# Fitting a minibinder to a DinB family protein

A glutamate juts from a helix of this target, a DinB family protein from Chloroflexota, putting a negative charge beside a stretch of hydrophobic surface. An 89-residue minibinder lays its first helix across that face, while its third helix meets a neighbouring loop.

Target sequence: MPGQGNRIDFVTGAPEKYARLVDGLSIVPNQYRDAVGRVSDAVMRQEPSDSWSLQRILAHVVFVTEANDVFIHQMATMTEPVRKEFPMGFEAIDLEPLSADELLQHIEDALGRTVALLSGTPDAAWGRPGYIGGQRRSLKQVVEGHIAHFDEHLTEMRRMLGVPATR

Starting binder: QLNVELSAKQILGFFGKIIRVARAFIFSPEGSPREKEFYRRSIRLARRYARKVRRVGAKGTSARSIRAVNRLLNRFLRLWERLHKEYYG

A model of the two together, with the target as the first chain:
């Protein structure tokens, strides 16, 4: 069975077209662990007077990661699945009390599942539609938005920690 | 139908995430009662199929066991799609 990865690349016609997006998701757990994995609990939970704590941002990212993992699986298995925009403030109920290490593990687990699904997704399926908040989105667009959301919050957390931009 | 076979552990993890996400929508002040009913039924369906997967998956990782838990996953997904259509068309 050693040729299965190569077979997928050959059979789907243009595997490189979406491989970059899949790779973009696959690096995220290490990026987040590098950024906040050694930050103390006290620093993570510091509440600035006019913004979210690092801990709340990370819990928000976990919720979005898990919700998008579920929706991406719905897009793979349902005709035109529908979802609302994410509920405000609900990351505080189940997620914000967890340790940062537990939150990072949730990101890794959900993205591991998403990457596995997308790596086996035929090129034609990346055009499959769904709806978020009444707006039509393709699977490609959902994945692109997911990556952009990770990038935005990673940049935000690095800035809050005083880490210089790496690019 | 998914193109990749998952282990029982991966399937149970996926059901767990469906439940977490559904709870967030249920407890949101913004959702309609009808939408919240869909999520409650999604939780019940996911819990029912989690019990089925645990029973089969306790037998280890044989090819037969892996095929059986993935048949349960695919049946769950079909029922969940039917449920989704009931609430969203």

Nothing here has been assayed: every structure and every effect on binding is a model's prediction. Each candidate is built from, and compared with, the baseline, the best design so far.

## Helix 1 and its flanking loops

Problem: The binder's Ser28, just past helix 1, rests on target Pro87. Is glutamate in place of Ser28 something I'd regret ordering?

Solution: Not really; predicted binding is about the same. Glutamate also rests on Pro87, apparently gaining nothing from its charge. The baseline keeps serine.

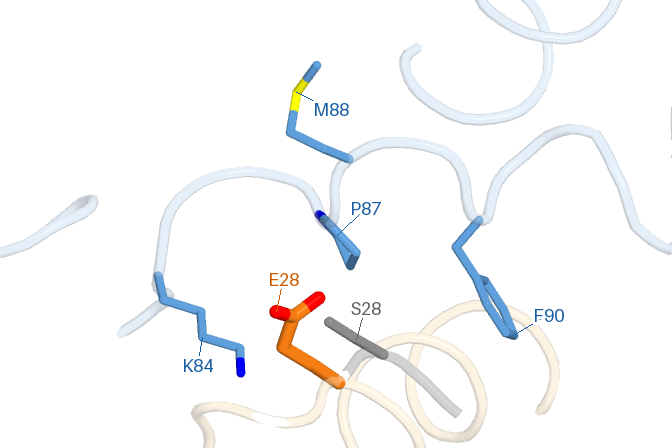
Glutamate in place of Ser28 near target Lys84, Pro87 and Phe90, with the old side chain gray, the new one orange and target residues blue. Here and below, any dashes link polar atoms that lie close in one sampled model; some don't hold up in repeat predictions, and the text doesn't count them.

Problem: The binder's Lys17 lies against target Glu66, forms a salt bridge with it and hydrogen-bonds to target His106. I need something at least as good as the baseline. Does valine in place of Lys17 clear that bar?

Solution: Yes, and it is predicted to surpass it by far. Valine still touches Glu66, though both polar links go and binder Ile18 leaves target Val70. Perhaps the long lysine fits poorly here, costing more than its salt bridge repays. Val17 joins the baseline.

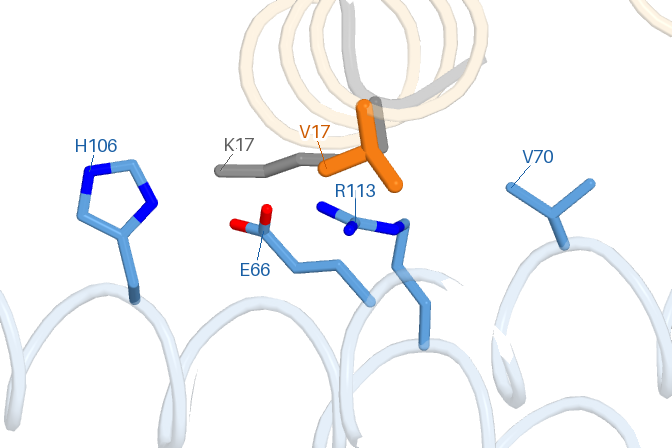
Valine in place of Lys17, with target Glu66, Val70, His106 and Arg113.

Problem: Binder Gly13 grazes target Arg113, and binder Lys85, on helix 3, grazes target Thr79. With alanine in place of Gly13 and methionine in place of Lys85, does the binder hold on any differently?

Solution: Yes, its modelled hold weakens. Alanine only brushes Arg113, and methionine finds no lasting partner. These contacts don't explain the loss or single out either swap, and both are dropped.

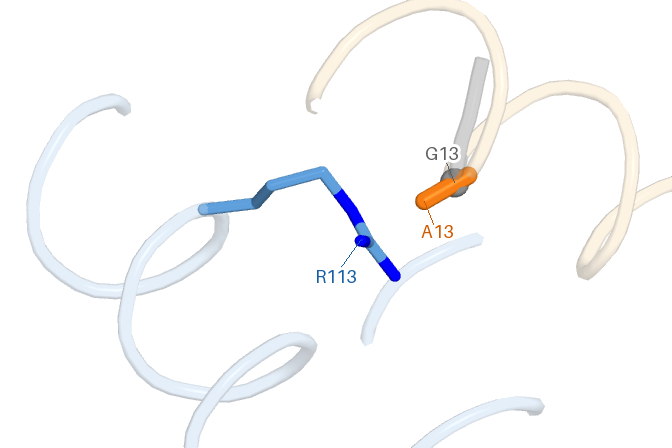
Alanine in place of Gly13, beside target Arg113.

Problem: Binder Val17 sits against target Glu66, while binder Phe27 has no stable contact with the target. With serine in place of Val17 and arginine in place of Phe27, is binding tightened or loosened?

Solution: Tightened, by the look of the prediction. Serine stays against Glu66 and hydrogen-bonds to it and to target Arg113, while arginine forms a salt bridge with target Asp94. Binder Ile18, Arg20 and Val21 gain contacts with target Val70, Glu66 and Phe63 respectively, though binder Ala24 loses target Phe90. Better polar pairing is the likely reason, but neither swap can claim the credit alone. Both enter the baseline.

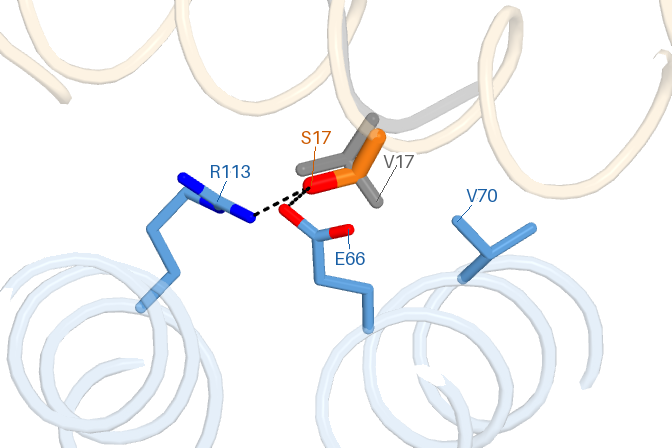
Serine in place of Val17, with target Glu66, Val70 and Arg113.

Problem: Binder Gly13 has no side chain to offer nearby target Arg113. How would you characterise the impact of serine in place of Gly13 on the bound state?

Solution: Its computed stability is essentially unaltered. Serine hydrogen-bonds to Arg113, but binder Arg20 stops nestling against target Glu66 and Leu95, so gain and loss may cancel. Glycine stays.

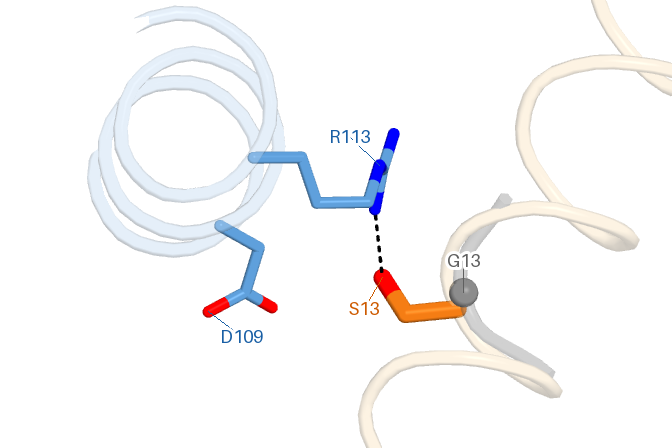
Serine in place of Gly13, with target Asp109 and Arg113.

Problem: Glu5, in the binder's opening loop, has no regular target partner, while binder Gln10 leans on target Arg113. Would I regret ordering leucine in place of Glu5 and glutamate in place of Gln10?

Solution: Not really; expected binding hardly moves. Leucine finds no partner either, and glutamate only skims Arg113 despite their opposite charges. Neither swap is kept.

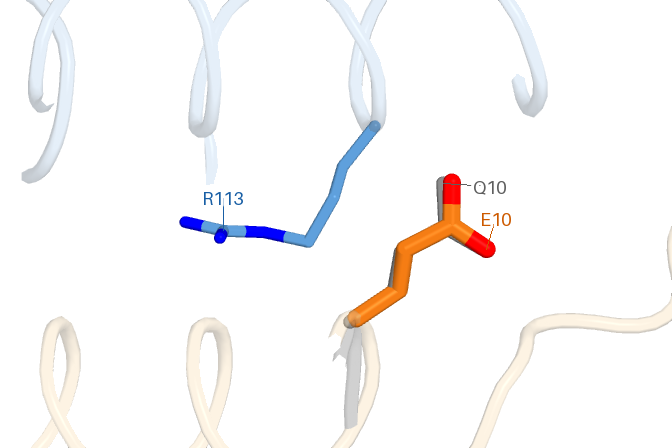
Glutamate in place of Gln10, beside target Arg113.

Problem: Binder Gln10 meets target Arg113, and binder Ile18 covers target Val70. Does a candidate with glutamate in place of Gln10 and valine in place of Ile18 measure up to the baseline?

Solution: Yes, it is predicted to match it. Valine still reaches Val70, suggesting that a smaller branched side chain suffices. Glutamate makes only faint contact with Arg113, and binder Leu2 comes off target His73. The baseline stands.

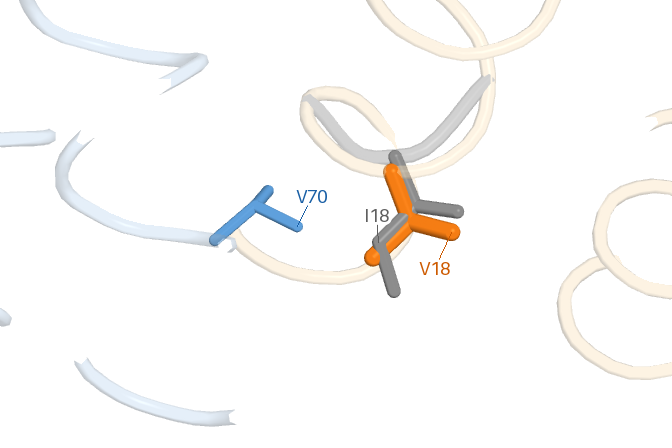
Valine in place of Ile18, beside target Val70.

Problem: Binder Arg20 lies along target Glu66 and Leu95, forming a salt bridge with the glutamate, and binder Arg27 pairs with target Asp94. With alanine in place of Arg20 and proline in place of Arg27, does the binder's grip change?

Solution: Yes, it is predicted to slacken. Both salt bridges vanish; alanine just brushes target Phe63, and proline settles on target Phe90. Binder Ser17 loses its hydrogen bond to Glu66 and binder Val21 leaves Phe63 and Glu66, although binder Phe25 gains target Phe86. Lost charge pairing is a plausible cause, and proline may also strain the helix, but the two swaps cannot be separated. Both arginines stay.

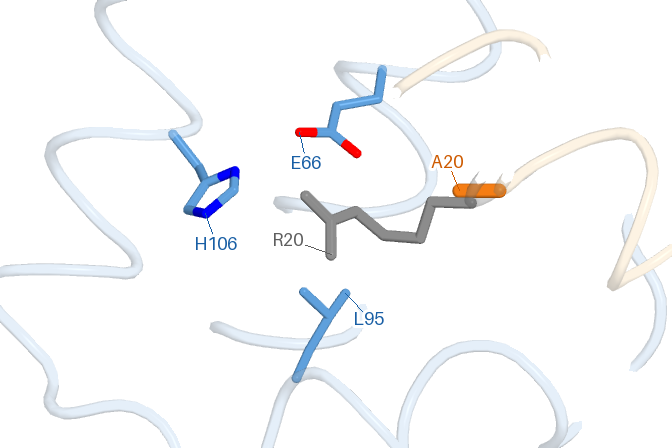
Alanine in place of Arg20, with target Glu66, Leu95 and His106.

## Helix 3, the connecting loop and the start of helix 1

Problem: Binder Gln10 touches target Arg113, while Glu81, on the binder's third helix, rests on target Met78. Do glutamate in place of Gln10 and aspartate in place of Glu81 tighten or loosen binding?

Solution: Seemingly neither, in the model. The shorter aspartate still reaches Met78, the Arg113 contact fades, and binder Asn3 gains a hydrogen bond to the backbone of target Gly120. Neither swap carries forward.

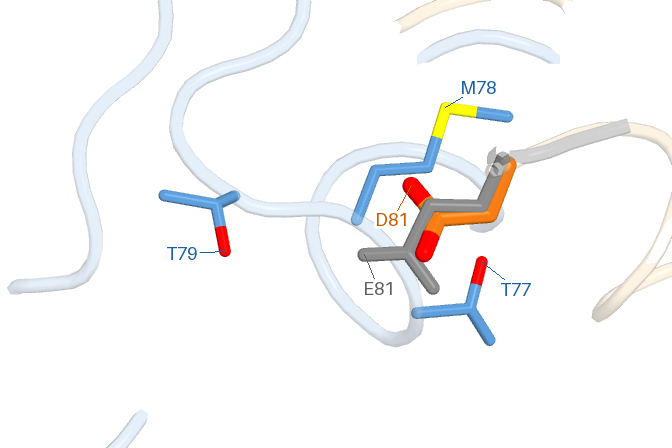
Aspartate in place of Glu81, with target Thr77, Met78 and Thr79.

Problem: Gly31, in the loop between the binder's first two helices, makes no sustained target contact. What does serine in place of Gly31 do to the bound state?

Solution: Its predicted stability is much the same. Serine grazes target Lys84, probably too lightly to matter, and the baseline keeps glycine.

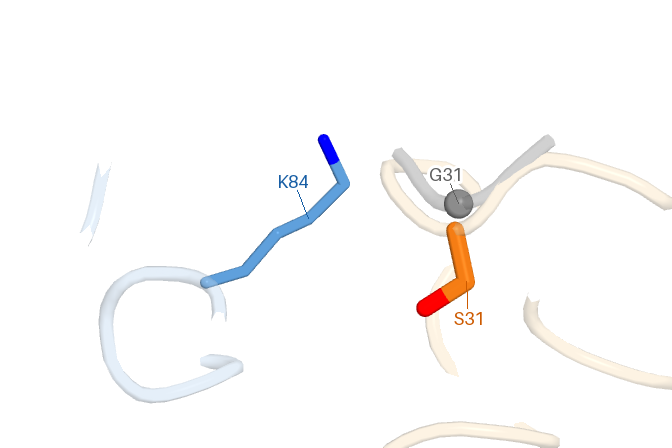
Serine in place of Gly31, beside target Lys84.

Problem: Leu79, on the binder's third helix, has no consistent contact with the target. Is aspartate in place of Leu79 an order I'd regret?

Solution: Not for binding, which is computed to stay level. Aspartate doesn't engage the target either, which may be why such a sharp chemical change goes unnoticed. Leucine remains.

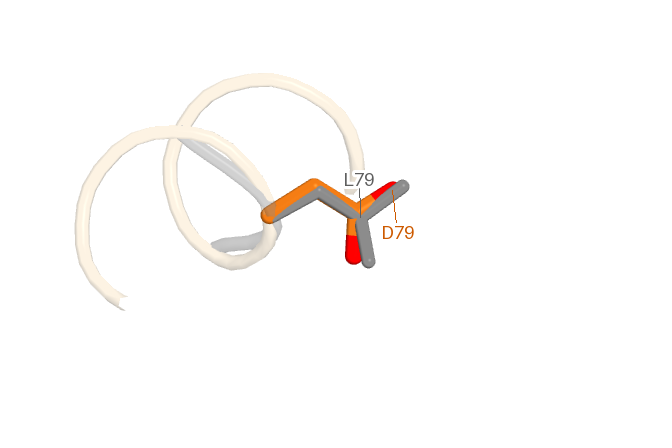
Aspartate in place of Leu79, with no target residue near enough to draw.

Problem: Back on helix 1, binder Gln10 lies against target Arg113. Is a candidate with serine in place of Gln10 at least as good as the baseline?

Solution: Yes, the two are about even in the prediction. Serine scarcely reaches Arg113, hinting that glutamine's contact contributes little. The swap is not adopted.

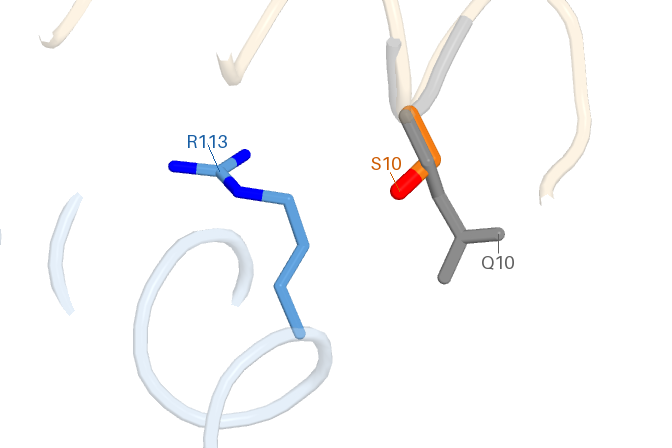
Serine in place of Gln10, beside target Arg113.

Problem: Glycine in place of Gln10 removes that binder side chain from target Arg113 altogether. Does the binder hold on any differently?

Solution: Not really; the modelled hold is as before. Glycine makes only glancing contact, while binder Leu6 now rests on Arg113 and may compensate. Glutamine stays.

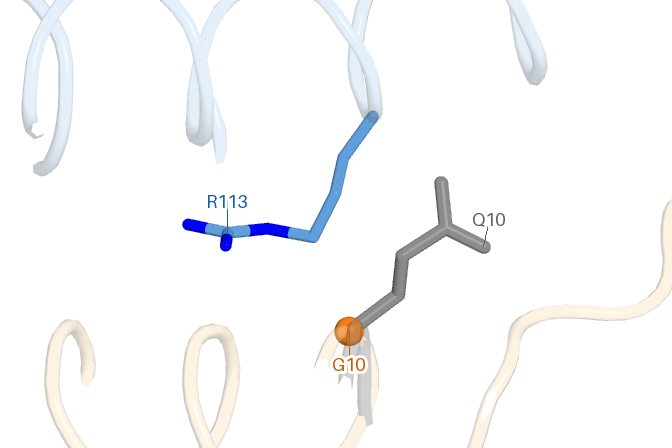
Glycine in place of Gln10, beside target Arg113.

## The target's Met78 loop

Problem: Binder Glu81 leans on target Met78. With serine in place of Glu81, is binding tightened or loosened?

Solution: Neither, as far as the model can tell. Serine only skims target Thr77 and Met78, so close contact from this position seems dispensable. The baseline is unchanged.

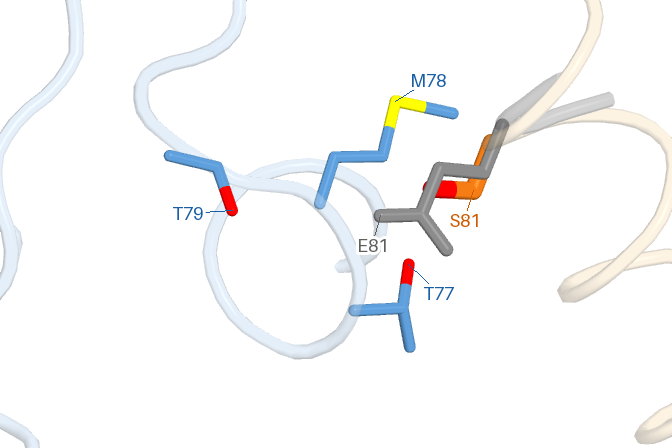
Serine in place of Glu81, with target Thr77, Met78 and Thr79.

Problem: Binder His84 sits against target Met78 and Pro81 and hydrogen-bonds to the backbone of target Val82. How does methionine in place of His84 affect the bound state?

Solution: It is predicted to be about as stable. Methionine keeps only the Pro81 contact. Meanwhile, binder Glu81 gains a hydrogen bond to the backbone of target Thr79, and binder Phe25 trades target Arg83 for Phe86, possibly offsetting the losses. Histidine stays.

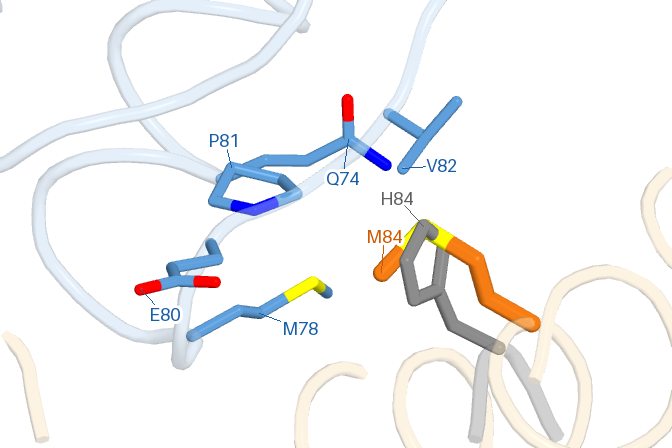
Methionine in place of His84, with target Met78, Pro81 and Val82.

## The whole interface

The best design overall carries serine in place of Lys17 and arginine in place of Phe27. It ranks far above the start in predicted binding, and its interface is modelled with confidence.

Final binder: QLNVELSAKQILGFFGSIIRVARAFIRSPEGSPREKEFYRRSIRLARRYARKVRRVGAKGTSARSIRAVNRLLNRFLRLWERLHKEYYG

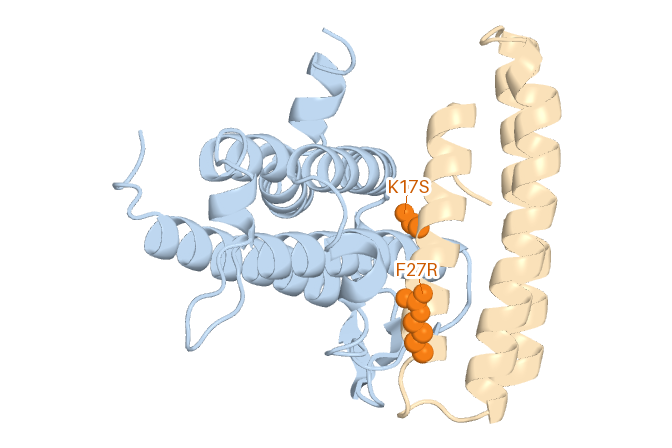
The final complex, with the target pale blue, the binder pale orange and side chains that differ from the start as orange spheres.

The predictions favor a short side chain at binder position 17, facing target Glu66. Valine does far better than lysine, and serine does better still when accompanied by Arg27. They also favor arginines at binder positions 20 and 27, paired with target Glu66 and Asp94.

Around these, binder Phe14, Ile18, Val21 and Ala24 provide hydrophobic cover for the target helix bearing Phe63 and Val70. Binder Phe25, Trp80 and Tyr88 set aromatic rings against the target's loop. Of these, only Ile18 is varied, so their importance is inferred from the structure. Binder positions 10, 28, 31, 79, 81 and 84 tolerate the swaps tried, with no predicted gain.

The predictions argue against lysine at 17, alanine at 20 combined with proline at 27, and alanine at 13 combined with methionine at 85. What they favor is a helix that covers the hydrophobic patch, stays compact beside target Glu66 and reaches the target's acidic side chains with arginines.